# Fitting a nanobody to dephospho-CoA kinase

This site on dephospho-CoA kinase posed a problem of mixed chemistry. Nonpolar side chains, which favor burial, lay among carboxylates and amides, which are costly to strip of water without a polar partner.

Target sequence: MTQMHPHSSIQENDMTTQDMTQEARHAAALEKYLAESPQLKEEIKNLSVDDQRDQIQWAFEDEAESQGYQPWELTLKYTSTPEEFEAARLALHKEAAEVLGVDWDDYCEMNDLVV

Starting nanobody: EVQLVESGGGVVQPGGSLRLSCAASGFNINNWHYYWYRQAAGIERELIASINSDDNTTYVDSVKGRFTISRDNSENTMYLQMNSLRAEDTGLYYCATVDPHGGSAFVVWGQGTLVTVSS

Folding the sequences together gives this model.
Amino acid sequence: MTQMHPHSSIQENDMTTQDMTQEARHAAALEKYLAESPQLKEEIKNLSVDDQRDQIQWAFEDEAESQGYQPWELTLKYTSTPEEFEAARLALHKEAAEVLGVDWDDYCEMNDLVV
Amino acid sequence: EVQLVESGGGVVQPGGSLRLSCAASGFNINNWHYYWYRQAAGIERELIASINSDDNTTYVDSVKGRFTISRDNSENTMYLQMNSLRAEDTGLYYCATVDPHGGSAFVVWGQGTLVTVSS
Repeated sequence: MTQMHPHSSIQENDMTTQDMTQEARHAAALEKYLAESPQLKEEIKNLSVDDQRDQIQWAFEDEAESQGYQPWELTLKYTSTPEEFEAARLALHKEAAEVLGVDWDDYCEMNDLVV
Repeated sequence: EVQLVESGGGVVQPGGSLRLSCAASGFNINNWHYYWYRQAAGIERELIASINSDDNTTYVDSVKGRFTISRDNSENTMYLQMNSLRAEDTGLYYCATVDPHGGSAFVVWGQGTLVTVSS
């Protein structure tokens, strides 16, 4: 269970589904979140870079909770078009169910997914 | 890098109790979903319990009423309280979470903690 996983979404082009690192995707999501959060930006502007990052991260996690998402789902939302988000989210949940070895109906119940 | 570390395993008599911990490090995943698995010798790993971001829990029938999963988001730690232990509960216990954007693995697994129930 410790093997790297290739994503089955690899197309016939040269790019892989792992071109974007978790760090890069998450950083893009936080940047976009902060740009849409001018009050937060003002509140933290005089903090150190590290403290600003922590405050942004905590606020992002609170936002995910308020929308009923795990943080990775909110990251996906900020880094996907609105048209692509729900399909991409569903595909990742289906892959998770398969890797976890849980049938889809049980996975949906465990994760409160309404499809 | 995301890591999960299990602890709290040991040797216990039938009817005894143990509390397992699963500590997450390297990220802030306060609202992530967590899973406990166990693996007895010669058997495939089986899911036994889950907890979602709303603290809703699920259990397989063989552990319902005896095991309780919980978590402490402030410590990025989840727990499995195991009561009324039986010989068939012997095995290696793993915690897991899903990280679809991870650079190494889609599911993050701990290394496991051994529980031995013997009379």

All structures and outcomes came from computational prediction, and none was confirmed by experiment. Numbering is sequential along each chain, without an antibody scheme. Each step edited the current lead, initially the starting nanobody. Residues belong to the binder unless marked as the target's.

## Step 1: Asn28Arg/Tyr35Met/Ser50Phe

Asn28 grazed target Trp58 and Glu61, Tyr35 engaged target Leu100 and Asn111, and Ser50 lay against target Met110. The variant came out far behind in the prediction. No reliable pose emerged, although losing the Tyr35 hydrogen bond to target Asn111 may have contributed.

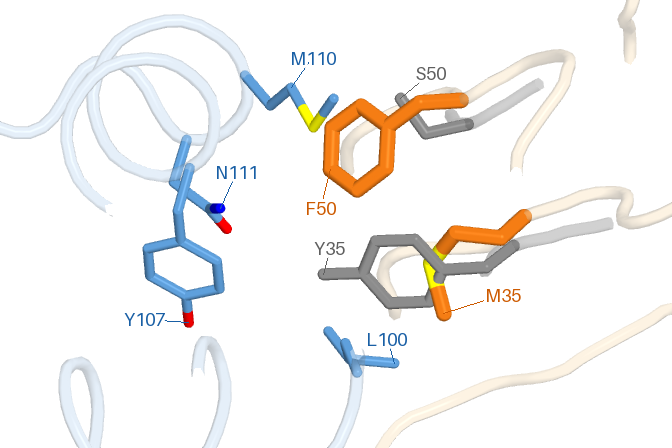
Tyr35Met/Ser50Phe, with old side chains gray, new ones orange, and target Leu100, Met110 and Asn111 blue. Only one of the repeated predictions is pictured each time, with dashes for its possible hydrogen bonds; only those that persist from model to model count as bonds in the text.

## Step 2: Ile29Met/Gly103Leu/Ser104Ile

None of the original residues touched the target consistently. This design fell far behind. It could not be placed with confidence, so contacts offered no explanation.

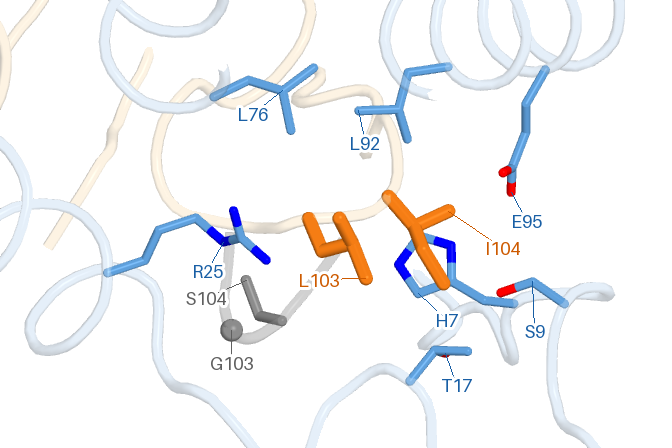
Gly103Leu/Ser104Ile laid onto the earlier pose, with target Leu92 and Glu95.

## Step 3: Trp32Val/Pro100Glu/Gly103Thr

Trp32 rested on target Pro71 and Trp72, Pro100 shared that tryptophan, and Gly103 was free. The edits came out behind. In a shifted pose, Glu100 retained its contact, but Val32 only brushed target Gln70, suggesting a cost for losing the aromatic ring.

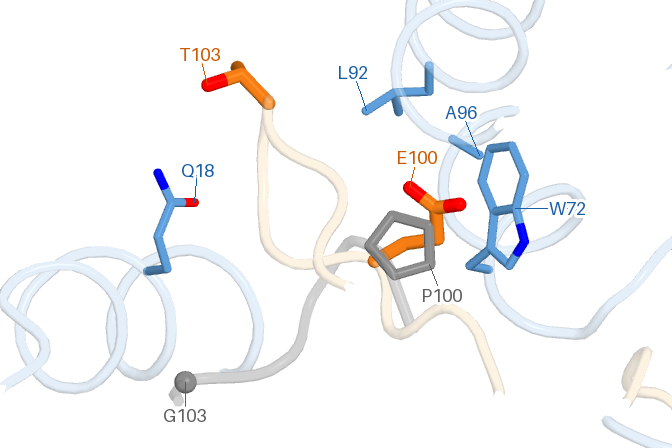
Pro100Glu/Gly103Thr with target Gln18, Trp72 and Leu92.

## Step 4: Asn28Ser/Ile29Asp/Thr58Leu

Asn28 skimmed target Trp58 and Glu61, Ile29 had no steady partner, and Thr58 met target Met110. The prediction put this variant behind. Leu58 moved to target Asp106, and hydrogen bonds from His33 and Tyr35 broke, so the altered pose was a likely cause.

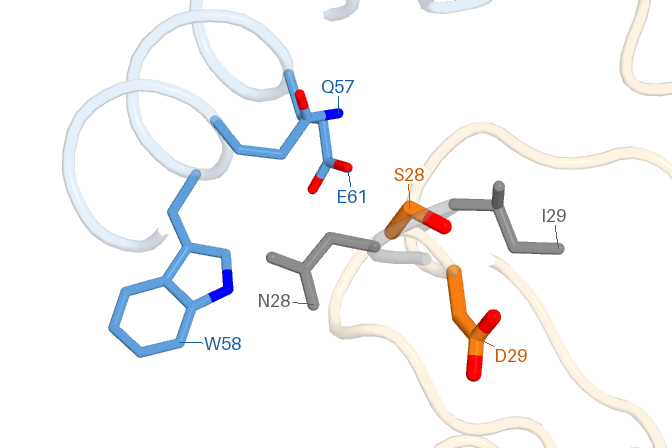
Asn28Ser/Ile29Asp with target Trp58 and Glu61.

## Step 5: His33Thr/Val98Trp/Gly102Leu

His33 hydrogen-bonded to target Gln70 and Asn111, Val98 covered target Ala96 and Leu100, and Gly102 grazed target Gln22. The combination came out behind. Trp98 also reached target Trp72, but its bulk may have displaced the binder, since Tyr37 lost its packing against target Leu100.

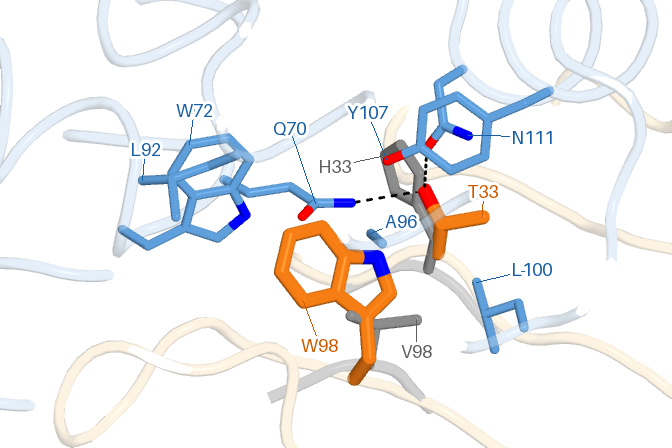
His33Thr/Val98Trp with target Gln70, Trp72, Leu100 and Asn111.

## Step 6: Asn30Ile/Ser104Thr/Phe106Lys

Of these residues, only Phe106 had steady partners: target Leu92, Glu95 and Ala96. The design finished behind. The pose changed and Lys106 held no lasting contact, so packing was probably lost without compensation.

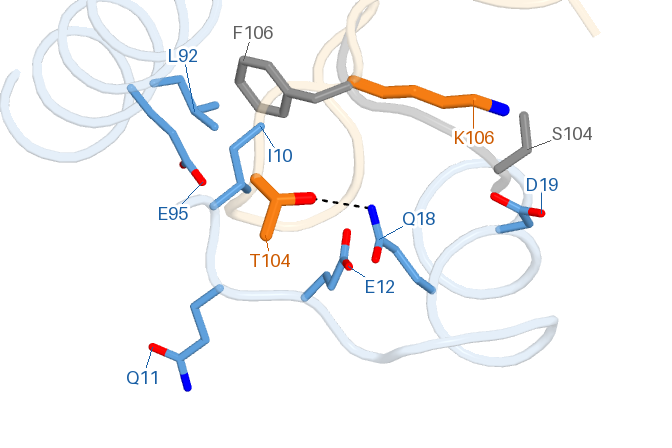
Ser104Thr/Phe106Lys with target Leu92 and Glu95.

## Step 7: His101Asn/Ser104Tyr/Phe106Glu

His101 touched target Gln22, Trp72 and Thr75, Ser104 was free, and Phe106 lay along the helix bearing target Glu95. The variant came out about level and was not kept. All three new residues formed hydrogen bonds within target residues 17–26, perhaps offsetting those that the shifted pose lost to target Gln70 and Asn111.

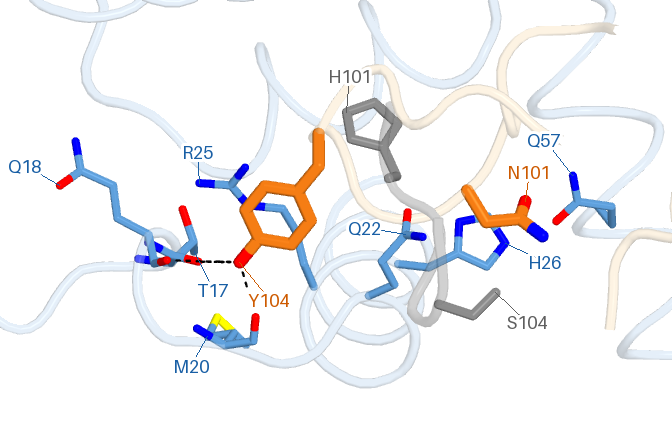
His101Asn/Ser104Tyr with target Gln22, Arg25 and His26, the old binder laid onto the new pose.

## Step 8: Asn31Met/His33Tyr/Phe106Tyr

Asn31 hydrogen-bonded to the backbone of target Glu61, His33 engaged target Gln70 and Asn111, and Phe106 covered target Leu92, Glu95 and Ala96. The prediction placed this set far behind. Without a dependable pose, the cause remained unclear.

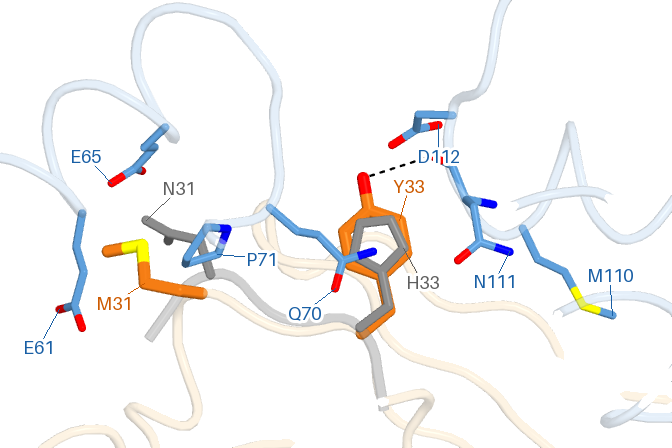
Asn31Met/His33Tyr with target Glu61, Gln70 and Asn111.

## Step 9: Ser104Arg

Ser104, in CDR3, had no steady partner. The edit came out ahead and gave a new current lead. Arg104 formed a salt bridge with target Glu95, probably because it offered both reach and opposite charge. The pose also shifted, bringing Phe27 to target Glu23 and Asn28 to target His26.

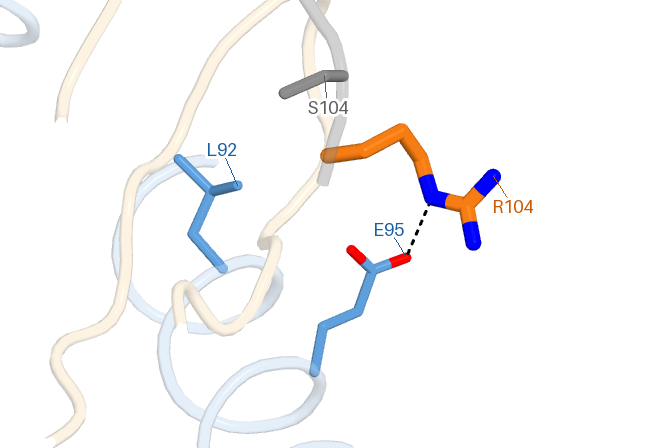
Ser104Arg with target Leu92 and Glu95, the old binder laid onto the new pose.

## Step 10: Asn28Arg/His33Thr/Pro100Val

Asn28 now hydrogen-bonded to target His26, Gln57 and Thr75, His33 to target Gln70 and Asn111, and Pro100 sat against target Trp72 and Leu92. The variant came out ahead, and all three edits were carried forward.

Arg28 packed against target Trp58, hydrogen-bonded to its backbone and formed salt bridges with target Glu61 and Asp62. Thr33 kept the bond to target Asn111, and Val100 kept the nonpolar packing. Charge pairing plausibly helped, although no edit was tested alone.

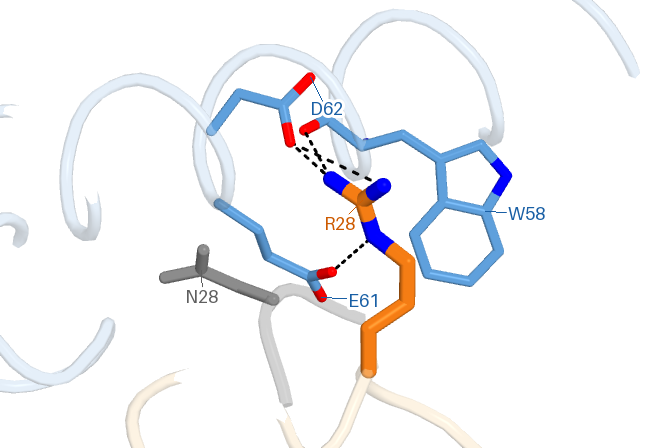
Asn28Arg with target Trp58, Glu61 and Asp62, the old binder laid onto the new pose.

## Step 11: Asn30Arg/Asn31Arg/Thr33Gly

In CDR1, Asn30 grazed target Glu65, Asn31 engaged that glutamate and the backbone of target Tyr69, and Thr33 held target Asn111. The design came out far behind. Arg30 gained salt bridges to target Asp62 and Glu65, but glycine lost the threonine's contacts and may have loosened the loop.

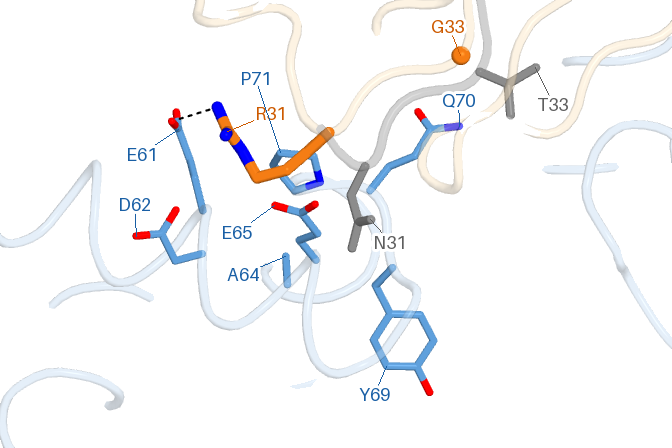
Asn31Arg/Thr33Gly with target Glu61, Glu65 and Gln70.

## Step 12: Asn31Leu/Val98Ile/Gly103Asn

Asn31 met target Glu65 and Tyr69, Val98 covered target Ala96 and Leu100, and Gly103 brushed target Leu92 and Glu95. The result was about level, leaving the current lead in place. Ile98 kept valine's partners, while Leu31 exchanged a hydrogen bond for packing against target Glu61 and Pro71, apparently an even trade.

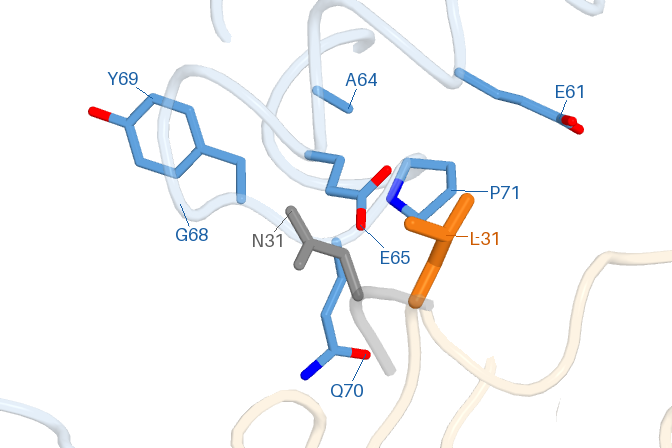
Asn31Leu with target Glu61, Glu65 and Pro71.

## Step 13: Asn30Arg/Tyr35Ala/Phe106Tyr

Tyr35 engaged target Leu100 and Asn111, whereas Asn30 and Phe106 only skimmed target Glu65 and Val99, respectively. The variant fell behind. Arg30 again formed salt bridges, but Ala35 lost both of tyrosine's partners, which probably mattered more.

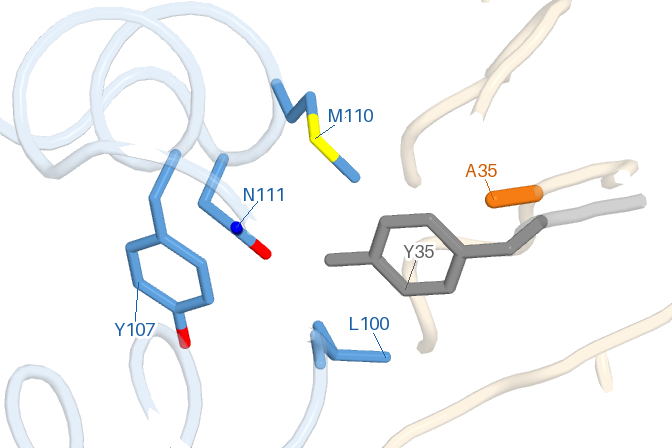
Tyr35Ala with target Leu100, Met110 and Asn111.

## Step 14: Gly26Phe/Asn31Asp/Tyr35Phe

Gly26 was free, while Asn31 and Tyr35 hydrogen-bonded to target Tyr69 and Asn111, respectively. These edits came out far behind. Asp31 put negative charge beside target Glu61 and Glu65, and Phe35 lacked the bonding hydroxyl. Either could have been costly.

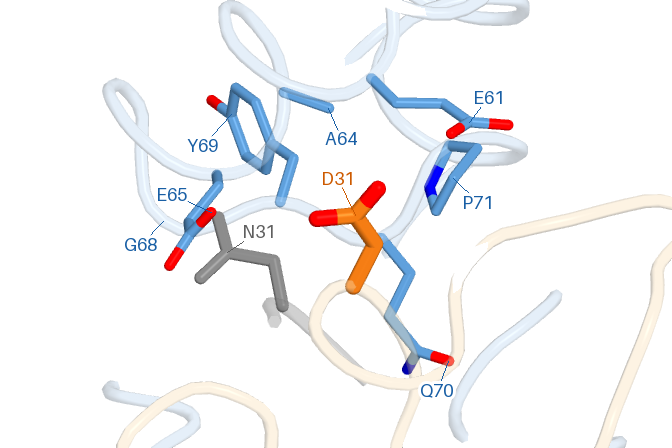
Asn31Asp with target Glu61, Glu65 and Tyr69.

## Step 15: Asn56Glu/Thr58Leu/Gly102His

Asn56 hydrogen-bonded to target Asp112, Thr58 touched target Met110, and Gly102 grazed target Gln18 and Gln22. The prediction was essentially unchanged, and the current lead stayed. Added packing against target Glu109 and Thr21 may have balanced repulsion between Glu56 and target Asp112.

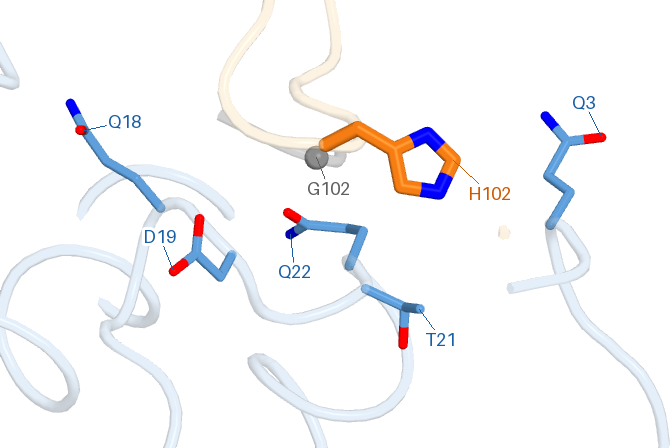
Gly102His with target Gln18, Thr21 and Gln22.

## Step 16: Phe27Ser/Arg28Ser/Ser50Phe

Phe27 brushed target Glu61, Arg28 paired with target Glu61 and Asp62, and Ser50 met target Met110. The design came out behind. Phe50 kept its partner, and both new serines hydrogen-bonded to target Glu61, probably a poor substitute for the salt bridges.

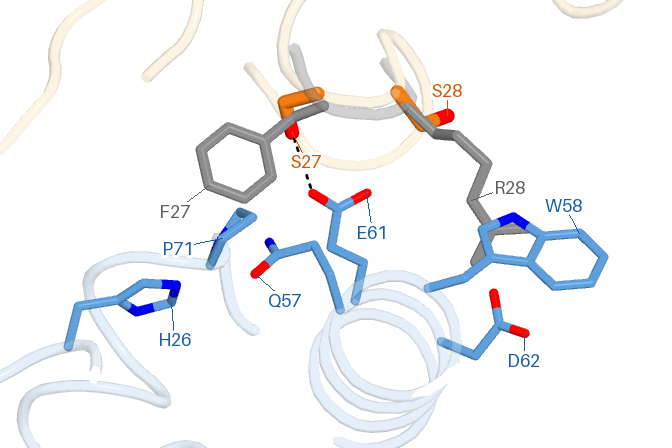
Phe27Ser/Arg28Ser with target Trp58, Glu61 and Asp62.

## Step 17: Gly26Asp/Arg28Ser/Arg104Lys

Gly26 had no steady partner, while the arginines paired with target Glu61, Asp62 and Glu95. The prediction left this variant behind. Ser28 and Lys104 made only glancing contacts, suggesting that the lost salt bridges mattered, even though lysine preserved a positive charge.

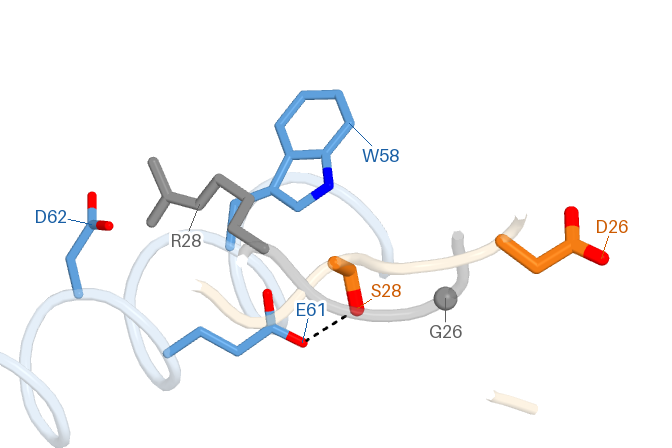
Gly26Asp/Arg28Ser with target Trp58, Glu61 and Asp62.

## Step 18: Asn31Leu/Trp32Tyr/Gly102Asp

Asn31 engaged target Glu65 and Tyr69, Trp32 rested on target Pro71 and Trp72, and Gly102 skimmed target Gln18 and Gln22. The variant came out ahead and became the current lead.

Leu31 packed against target Glu61, Glu65 and Pro71, Tyr32 covered target Gln70 and Pro71, and the Asp102 backbone hydrogen-bonded to target Gln22. Leu31 had also appeared in a level result, so the gain may have depended on its companions.

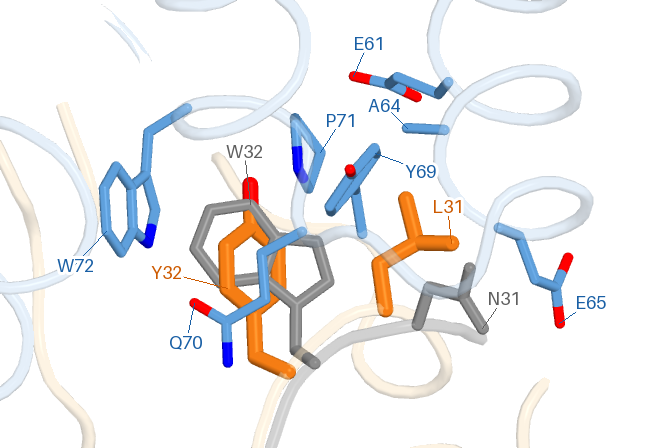
Asn31Leu/Trp32Tyr with target Glu65, Gln70, Pro71 and Trp72.

## Step 19: Asn30His/Tyr32Ser/Tyr35Ile

Asn30 hydrogen-bonded to target Glu65, Tyr32 covered target Gln70 and Pro71, and Tyr35 engaged target Leu100, Met110 and Asn111. The edits came out behind. His30 kept its bond, so the likelier costs were lost packing at Ser32 and the hydrogen bond that Ile35 could not make.

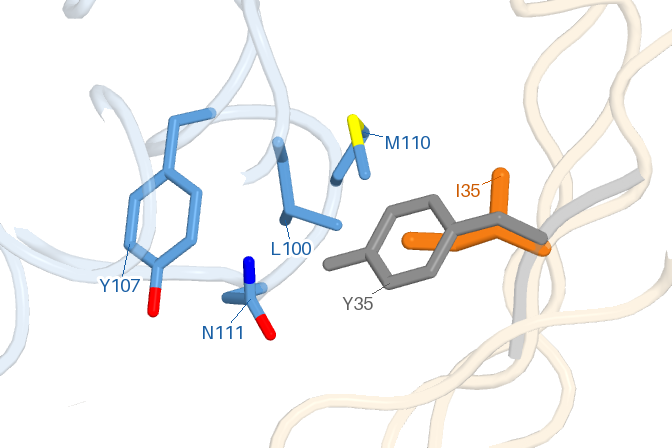
Tyr35Ile with target Leu100, Met110 and Asn111.

## Asn28Arg/Asn31Leu/Trp32Tyr/His33Thr/Pro100Val/Gly102Asp/Ser104Arg

The best design combined steps 9, 10 and 18. It came out far ahead of the start, with a confidently predicted interface.

Final sequence: EVQLVESGGGVVQPGGSLRLSCAASGFRINLYTYYWYRQAAGIERELIASINSDDNTTYVDSVKGRFTISRDNSENTMYLQMNSLRAEDTGLYYCATVDVHDGRAFVVWGQGTLVTVSS

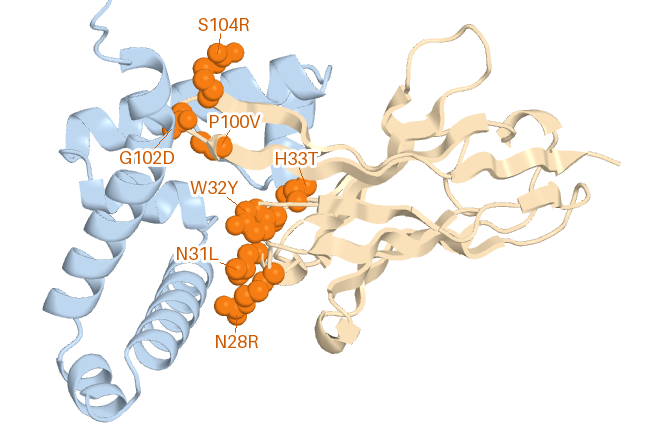
The whole final complex, with the target pale blue, the binder pale orange and the changed side chains as orange spheres.

The predictions favored arginine at binder positions 28 and 104, facing target Glu61 and Asp62 in one patch and target Glu95 in another. They also favored leucine at 31 together with an aromatic ring at 32, against target Pro71, and compact nonpolar residues at 98 and 100. Thr33 and Tyr35 supplied hydrogen bonds to target Asn111, while Asn52 and Asn56 served target Asp112.

Every variant that replaced Tyr35 fell behind. The predictions also disfavored serine at 28, aspartate at 31, small residues at 32, glycine at 33 and tryptophan at 98, although each was tested alongside other edits. Extra salt bridges did not rescue designs that gave up a hydrogen bond to target Asn111.